Mutating an antibody Fv against a TOBE domain-containing protein

The target, from a Solidesulfovibrio TOBE domain-containing protein: MPASARNAFFGQVTHVRRGTLLTEVSLRAQGGLSLASVITTESFESLLLSEGAAVTALIKPPEVLVGRENGGLHTSARNNFKGRVTSLRSDGVAVEVMGKLDGGTPMCALITAKSLTSLEIKENDEVSFFFKAVNVILSAS

The starting Fv, with heavy and light chains each numbered sequentially: VH: EVQLQQSGAELARPGASVKLSCKASGYTFTNQIMQWVKQRPGQGLEWIGAILLGDGRTRYIQNFKGKATLTADKSSSTAYMQLSSLASEDSAVYYCARGPSPLFPWTMGYWGQGTSVTVSS VL: DIVMTQSPASLSMAIGEKVTIRCITSTDDDVLVNWYQQKPGEPPKLLISELSGRAPGVPSRFSSSGYGTDFVFTIENMLSEDVADYYCLQELEGSLTFGGGTKLEIK

Structure prediction before any mutation:
Amino acid sequence: MPASARNAFFGQVTHVRRGTLLTEVSLRAQGGLSLASVITTESFESLLLSEGAAVTALIKPPEVLVGRENGGLHTSARNNFKGRVTSLRSDGVAVEVMGKLDGGTPMCALITAKSLTSLEIKENDEVSFFFKAVNVILSAS
Amino acid sequence: EVQLQQSGAELARPGASVKLSCKASGYTFTNQIMQWVKQRPGQGLEWIGAILLGDGRTRYIQNFKGKATLTADKSSSTAYMQLSSLASEDSAVYYCARGPSPLFPWTMGYWGQGTSVTVSS
Amino acid sequence: DIVMTQSPASLSMAIGEKVTIRCITSTDDDVLVNWYQQKPGEPPKLLISELSGRAPGVPSRFSSSGYGTDFVFTIENMLSEDVADYYCLQELEGSLTFGGGTKLEIK
């Protein structure tokens, strides 16, 4: 995929915690990944979801943070996955960090070139990819 | 292979109601979403709503709330759409559509042949 | 209200030409876009699902691309059998909206 490739996780709903305005949906995705998404309760109702239902989780590359070892563990990000950098693609201002999570799932983050340099991220490095549940969008298509 | 067989054409007076059916054949009628689409003569497609066939939960676009009512009968593998308070703008072909598998429930991969509804005074 | 604006409304093309149809969503959220073909007197037919690709039996001359708000559907090498109406459909968390359609004719 060209720059800004979509991050998609195909899975099944494992748990639902409904609030008045917001609903937390937990899912088990390909590669053994456990993800959390927080969407409006209206959106949850519209998706006609239940435990066990097929669901796709989507996260935009700019919303994915990259950290070195344990970088995501002490943050408000509920989704934190260990992976390995497979390629880096820069336009001079921003860098696509492509990776492969444990279990083989591809992952893309879009970070600044300054951040890449500051973190000293290189091809084949082990990194954490992490992102907030509120930035995860659900679809059932 | 899944096939969706819709009920026959309807002719109705203004203010009446009609109930359209869509019978599925093929693999089991569980945990599937049946969707409904309207097409007025010479016009485009308009999404109406959906029903989760396993438990009867429904979703409608705003324009069809109060107009369309979706139900299902699991024992006969049949979904229904009732249109109420019929007016001339309700004259259209109505399609049902379903996902090709439980893994893609919102993908409209299978379509019925359509049911024509004509509202005339 | 999420709107899907489809253009052009009609298009005349010669056999062998490239057909391009565009849909623009009114939302900044990630949407998924599927593409449908409808011939006269027939129900719509799924051509391309964004997540699962071309439907079975759909030739490779049909393709789609796009992200964000702009989505493009392409037919390479138009054939007479491609004369039909074409629709995009956006999906966002259980909200589905068709574009207005494109009537494709032979020049």
């Amino acid at each position: 995929m060209p720059a800004s490739a979509r991050n998609a996780f195909f899975g099944q709903v494992t748990h639902v915690r409904r609030g008045t305005l917001l609903t937390e949906v937990s899912l088990r995705a390909q590669g053994g990944l456990s993800l959390a998404s927080v969407i409006t309760t209206e959106s949850f109702e519209s998706l006609l979801l239940s435990e066990g239902a097929a669901v796709t989780a989507l996260i935009k590359p700019p919303e994915v943070l990259v950290g070195r070892e344990n970088g995501g563990l002490h943050t408000s990000a509920r989704n934190n996955f260990k992976g390995r950098v497979t390629s880096l693609r820069s336009d001079g201002v921003a860098v696509e960090v492509m990776g492969k999570l444990d279990g083989g799932t591809p992952m893309c983050a879009l970070i600044t070139a300054k951040s890449l340099t500051s973190l000293e991220i290189k091809e084949n490095d082990e990194v954490s990819f992490f992102f907030k549940a509120v930035n995860v969008i659900l679809s059932a298509s | 292979e899944v096939q969706l067989q819709q009920s026959g054409a309807e002719l109705a007076r203004p203010g009446a109601s009609v109930k359209l059916s869509c019978k599925a054949s093929g693999y089991t009628f569980t945990n599937q979403i049946m969707q409904w689409v309207k097409q007025r003569p010479g016009q485009g497609l308009e999404w109406i709503g959906a029903i989760l066939l396993g438990d009867g939960r429904t979703r409608y676009i705003q324009n069809f709330k109060g107009k369309a009512t979706l139900t299902a009968d699991k024992s006969s593998s049949t979904a229904y759409m009732q249109l109420s308070s019929l007016a001339s703008e309700d004259s259209a072909v109505y399609y049902c559509a379903r996902g090709p598998s439980p893994l893609f429930p919102w993908t409209m991969g299978y379509w019925g042949q359509g049911t024509s509804v004509t509202v005339s005074s | 209200d999420i709107v899907m604006t489809q253009s052009p409304a009609s298009l005349s093309m010669a056999i062998g030409e490239k057909v391009t149809i565009r849909c623009i969503t009114s939302t900044d959220d990630d949407v998924l876009v599927n593409w449908y073909q409808q011939k006269p007197g027939e129900p719509p037919k799924l051509l391309i699902s964004e997540l699962s690709g071309r439907a079975p039996g759909v030739p490779s001359r049909f393709s789609s691309s796009g992200y964000g708000t702009d989505f493009v559907f392409t037919i390479e090498n138009m054939l007479s059998e491609d004369v039909a109406d074409y629709y995009c459909l956006q999906e966002l968390e259980g909200s589905l909206t068709f574009g207005g359609g494109t009537k494709l004719e032979i020049k």

Every gain, loss and unchanged result below, like every structure, is a computed estimate rather than a measurement.

Trial 1. What does heavy p.Arg57Tyr, in CDR-H2, do to the starting design? Prediction: It is computed to be strongly unfavorable. The arginine rests against target Leu48 and hydrogen-bonds to the backbone of target Leu49, whereas the tyrosine variant cannot be placed reliably. A rigid ring probably cannot reproduce that reach. The starting design remains the current lead.

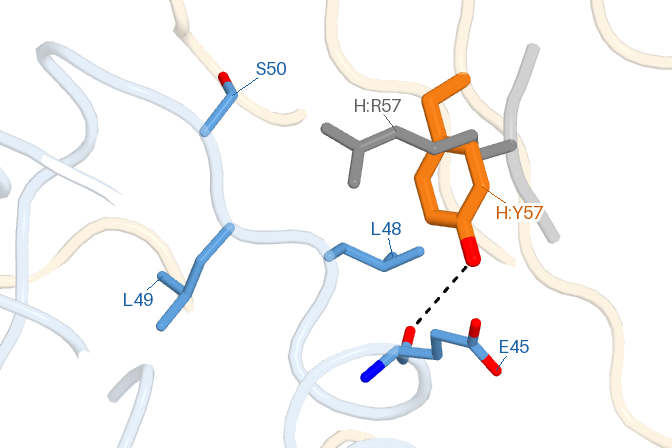
Heavy p.Arg57Tyr near target Leu48, Leu49 and Ser50, with the old side chain gray, the new one orange and target residues blue. These views use one predicted model apiece and draw its polar contacts as dashes; the text goes by what most predictions agree on, which may be fewer bonds.

Trial 2. How does heavy p.Thr107Ser, in CDR-H3, fare? Prediction: The mutation is computed to be unfavorable and is dropped. Threonine only grazes target Ser141, yet with serine the binding mode is uncertain. The missing methyl group may help shape the loop.

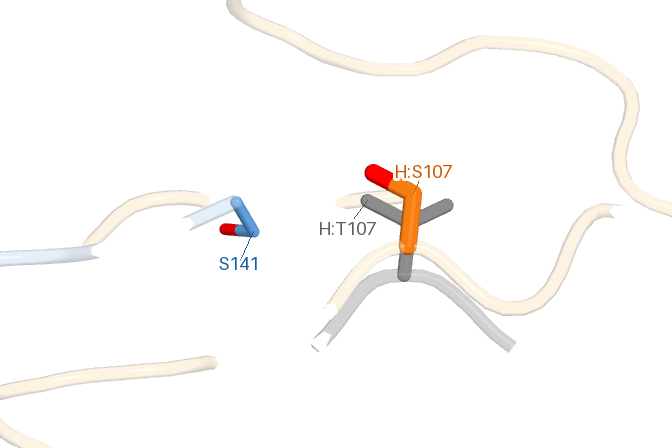
Heavy p.Thr107Ser beside target Ser141.

Trial 3. What follows from heavy p.Trp106Val + light p.Gly94Tyr, in CDR-H3 and CDR-L3? Prediction: The pair, computed to be highly unfavorable, is discarded. The tryptophan hydrogen-bonds to the target Leu47 backbone and lies against target Leu47, Leu48, Ala140 and Ser141, while the glycine skims target Ser46 and Leu47. No dependable arrangement emerges for the variant. Lost tryptophan contacts, crowding by tyrosine or both could be responsible.

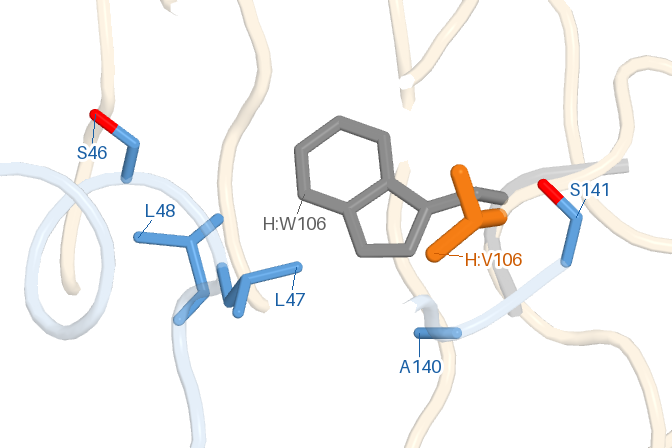
Heavy p.Trp106Val, overlaid on the earlier design's pose, with target Leu47, Leu48, Ala140 and Ser141.

Trial 4. What comes of shortening a CDR-L2 side chain with light p.Glu50Asp? Prediction: This is computed to be favorable and becomes the current lead. Both acids form a salt bridge with target Arg6, and light Glu91 now adds a hydrogen bond to the target Ala140 backbone. The shorter side chain may preserve the charge pair while letting the light chain settle better.

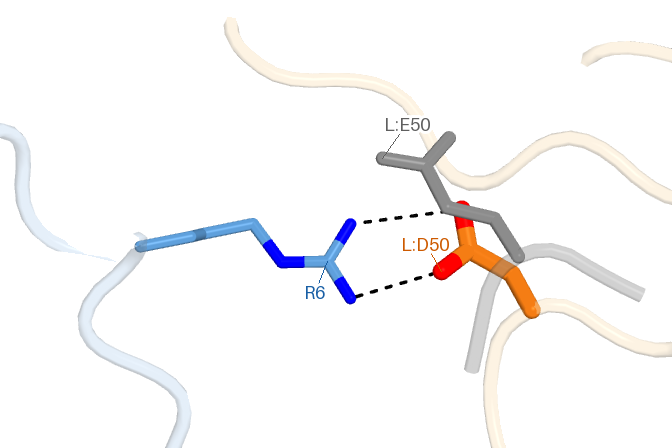
Light p.Glu50Asp with target Arg6.

Trial 5. How does the design respond to heavy p.Pro102Gly in CDR-H3? Prediction: The effect is computed to be strongly unfavorable, so proline stays. It scarcely meets target Ala54, and the glycine variant has no clear placement. Since proline restricts the backbone and glycine frees it, a loss of loop shape is plausible.

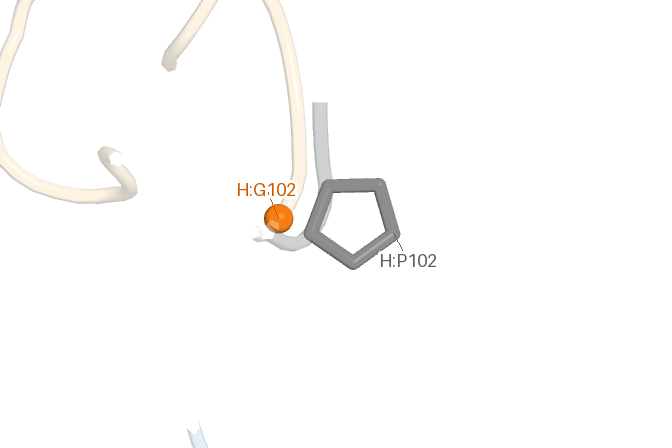
Heavy p.Pro102Gly, overlaid on the earlier design's pose, with no target residue near enough to draw.

Trial 6. What happens with heavy p.Leu52Arg in CDR-H2? Prediction: Arginine here is computed to be very unfavorable and is not kept. Leucine makes only glancing contact with target Leu48 and Ser50, and the mutant complex is poorly defined. A long cation may be hard to accommodate in a loop already carrying heavy Arg57 and Arg59.

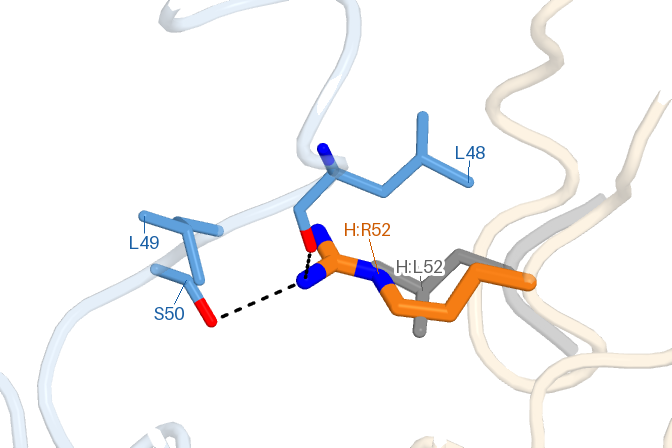
Heavy p.Leu52Arg near target Leu48, Leu49 and Ser50.

Trial 7. What is the effect of light p.Glu93Gln, from acid to amide, in CDR-L3? Prediction: Computed to be favorable, it joins the current lead. Glutamine keeps the contacts with target Ser43 and Leu138 and both hydrogen bonds to the Leu138 backbone. It gives up the Ser43 hydrogen bond and contact with target Ile39, Leu47 and Ile137. Meanwhile heavy Pro105 meets target Ser141, and heavy Trp106 trades packing against that serine for a backbone hydrogen bond. A neutral amide may cost less to bury in this partly hydrophobic site.

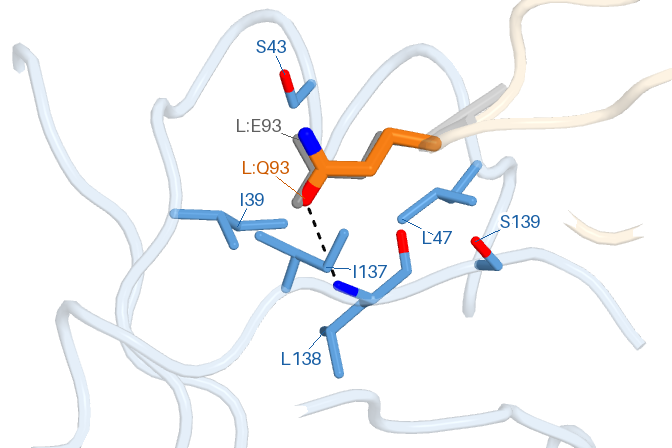
Light p.Glu93Gln among target Ile39, Ser43, Leu47, Ile137 and Leu138.

Trial 8. Does light p.Asp30His, in CDR-L1, help or hurt? Prediction: It is computed to be highly unfavorable and is set aside. Aspartate sits against target Arg6 and Leu58, while the histidine variant finds no trustworthy position. Histidine may forfeit attraction to the arginine without enough packing in return.

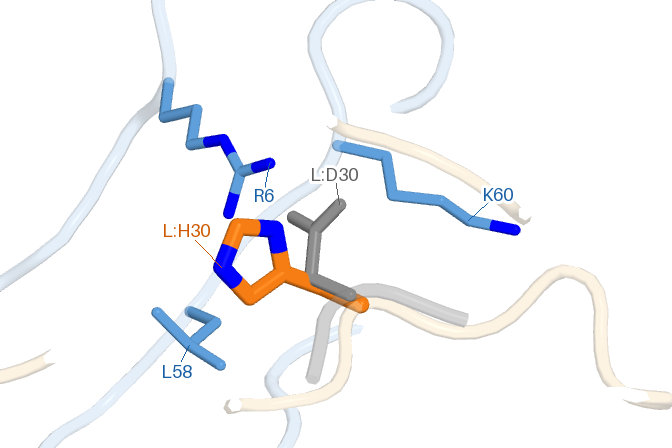
Light p.Asp30His near target Arg6, Leu58 and Lys60.

Trial 9. Where does heavy p.Pro105Gly, in CDR-H3, leave the design? Prediction: The change is computed to be unfavorable, and the current lead stands. The proline ring contacts target Ala54 and Ser141, whereas glycine merely brushes target Ala140. Heavy Arg57 also exchanges a hydrogen bond to target Ser50 for one to the target Leu48 backbone. Reduced packing and a looser loop are likely costs.

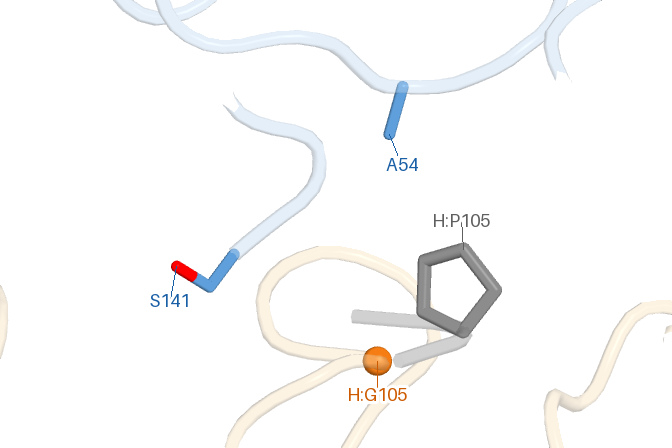
Heavy p.Pro105Gly with target Ala54 and Ser141.

Trial 10. What does light p.Asp29Gly do in CDR-L1? Prediction: Removing the side chain is computed to be unfavorable, so aspartate stays. Its salt bridge to target Lys60 disappears, and glycine makes no lasting contact. Contacts around target Ala140 and Ser141 rearrange, including a new hydrogen bond from light Glu91, but apparently do not make up for the charge pair.

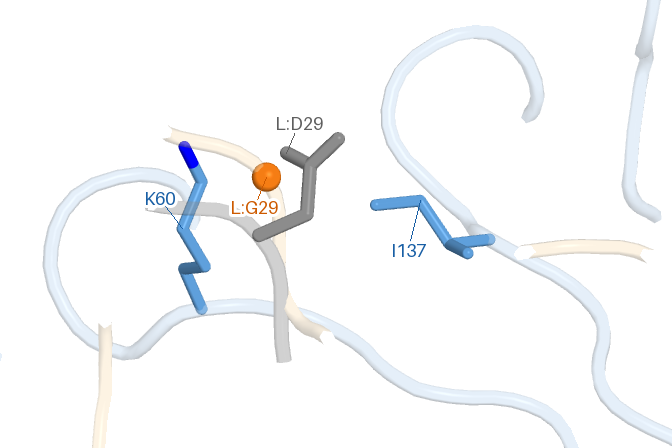
Light p.Asp29Gly near target Lys60 and Ile137.

Trial 11. How does heavy p.Trp106Arg, in CDR-H3, compare? Prediction: The swap is computed to be favorable and is carried forward. Arginine loses tryptophan's packing against target Leu47 and Leu48 but hydrogen-bonds to the backbone of target Ser46 as well as Leu47. It lies along target Ala140 and Ser141, its backbone bond moving from the serine to the alanine. Heavy Ile33 now covers target Leu48, and heavy Arg59 gains a salt bridge to target Glu45. The positive guanidinium group probably suits the free carbonyls at the end of this target helix.

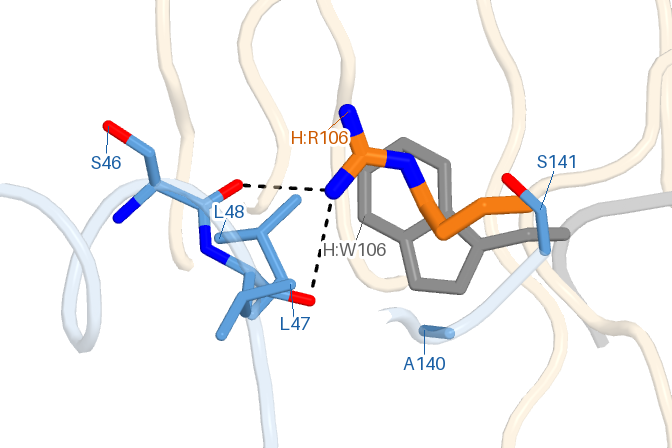
Heavy p.Trp106Arg with target Ser46, Leu47, Leu48, Ala140 and Ser141.

Trial 12. What results from adding a hydroxyl with heavy p.Ala50Ser in CDR-H2? Prediction: Serine is computed to be strongly unfavorable and is rejected. Either residue hardly reaches target Leu48. Heavy Ile33 loses its contact with that leucine, while light Leu32 gains one with target Ser139. A hydroxyl may disturb a nonpolar spot, though these shifts do not explain so large an effect.

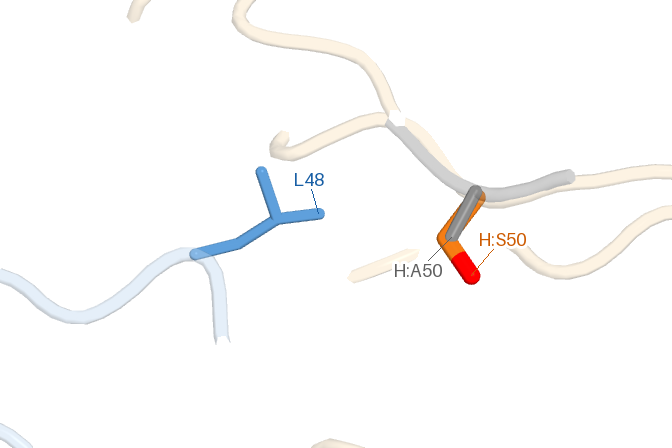
Heavy p.Ala50Ser beside target Leu48.

Trial 13. What about heavy p.Arg106Ile in CDR-H3? Prediction: This is computed to be very unfavorable, and arginine is retained. Isoleucine touches only target Ala140, with none of arginine's hydrogen bonds, and the salt bridge from heavy Arg59 to target Glu45 also goes. The site appears to need a long hydrogen-bond donor, which both tryptophan and arginine supply.

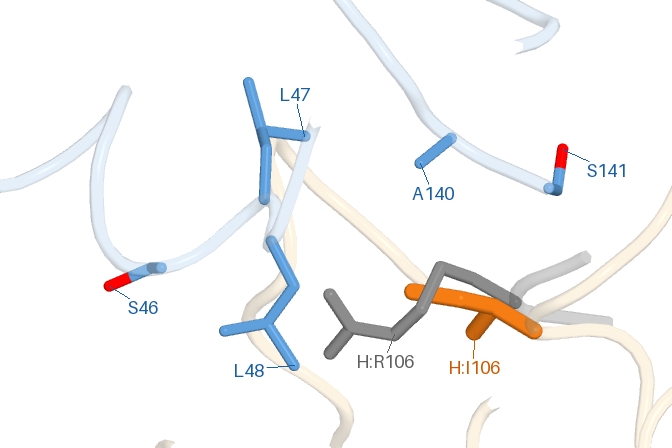
Heavy p.Arg106Ile with target Ser46, Leu47, Ala140 and Ser141.

Trial 14. How does heavy p.Leu52Asp + light p.Glu91Met, in CDR-H2 and CDR-L3, turn out? Prediction: The combination is computed to be about neutral and is not adopted. Aspartate, like leucine, is marginal to target Leu48. Methionine uses its backbone to hydrogen-bond to target Ser139, replacing glutamate's bond. Heavy Arg106 and Thr107 gain backbone bonds with target Ser141, and heavy Pro105 meets target Ala54, but heavy Arg59 loses its salt bridge to target Glu45 and hydrogen bond to target Ser46. These changes may cancel.

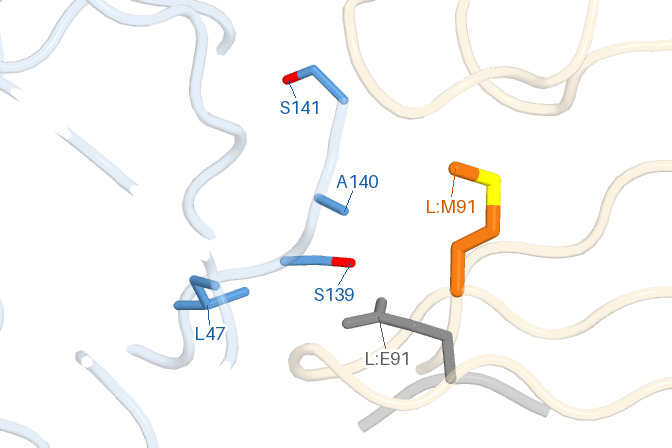
Light p.Glu91Met near target Leu47, Ser139, Ala140 and Ser141.

Trial 15. What is the result of light p.Gly94Ala in CDR-L3? Prediction: The added methyl is computed to be highly unfavorable, so glycine remains. Glycine only skirts target Ser46 and Leu47, and the alanine variant cannot be positioned with certainty. Space beside the helix may be tight, or the loop may need backbone angles that favor glycine.

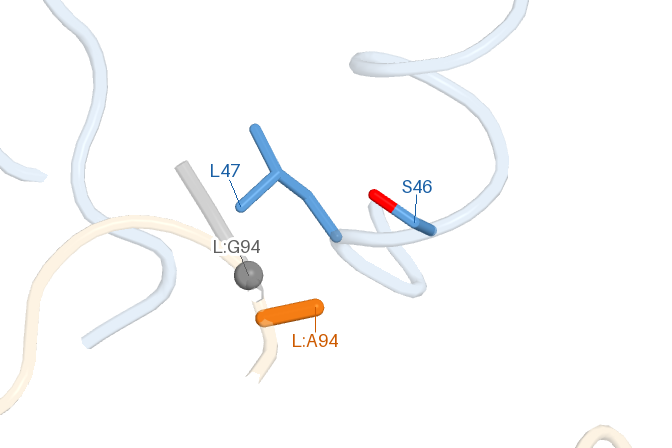
Light p.Gly94Ala beside target Ser46 and Leu47.

Trial 16. What follows from light p.Asp30Tyr + light p.Leu92Phe, in CDR-L1 and CDR-L3? Prediction: Together they are computed to be strongly favorable, and both are kept. In the current lead, the aspartate forms a salt bridge with target Arg6 and touches target Lys60. Tyrosine instead spreads across target Arg6, Leu58, Lys60 and Ile137. Phenylalanine presses against Ile137, which leucine hardly reaches. Light Asp50 adds packing against target Arg6, and light Glu91 hydrogen-bonds to target Ser141. The rings plausibly cover a shared nonpolar patch, but neither can be credited alone.

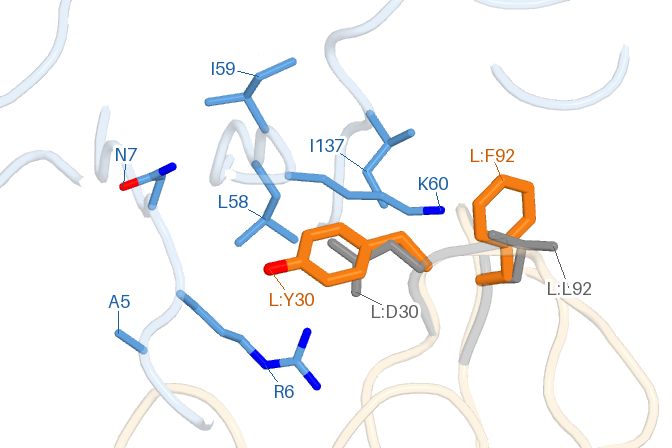
Light p.Asp30Tyr + light p.Leu92Phe with target Arg6, Leu58, Lys60 and Ile137.

The best design overall, computed to be far more favorable than the start, carries heavy p.Trp106Arg + light p.Asp30Tyr + light p.Glu50Asp + light p.Leu92Phe + light p.Glu93Gln.

Its sequence: VH: EVQLQQSGAELARPGASVKLSCKASGYTFTNQIMQWVKQRPGQGLEWIGAILLGDGRTRYIQNFKGKATLTADKSSSTAYMQLSSLASEDSAVYYCARGPSPLFPRTMGYWGQGTSVTVSS VL: DIVMTQSPASLSMAIGEKVTIRCITSTDDYVLVNWYQQKPGEPPKLLISDLSGRAPGVPSRFSSSGYGTDFVFTIENMLSEDVADYYCLQEFQGSLTFGGGTKLEIK

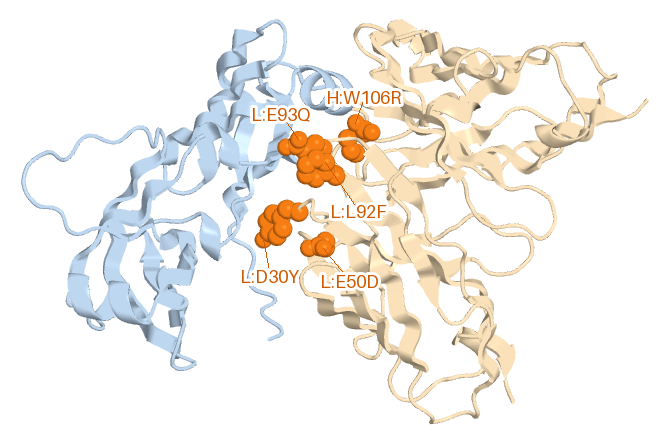
The whole final complex, with the target pale blue, the binder pale orange and side chains that differ from the start as orange spheres.

Around the target helix ending at Leu47 and the loop after it, the predictions favor long hydrogen-bond donors: heavy Arg57 and Arg106 for the backbone, and heavy Arg59 for target Glu42 and Glu45. They favor a neutral amide at light position 93 against target Leu138, and the aromatic pair of light Tyr30 and Phe92 over the patch around target Leu58 and Ile137. Short acids are preferred at light positions 50 and 29, near target Arg6 and Lys60 respectively.

The predictions argue against a short hydrophobic residue at heavy position 106, tyrosine at heavy 57, arginine at heavy 52 and histidine at light 30. They also favor keeping heavy Ala50, Pro102, Pro105 and Thr107 and light Gly94, where even small changes are computed to be unfavorable despite limited contact with the target.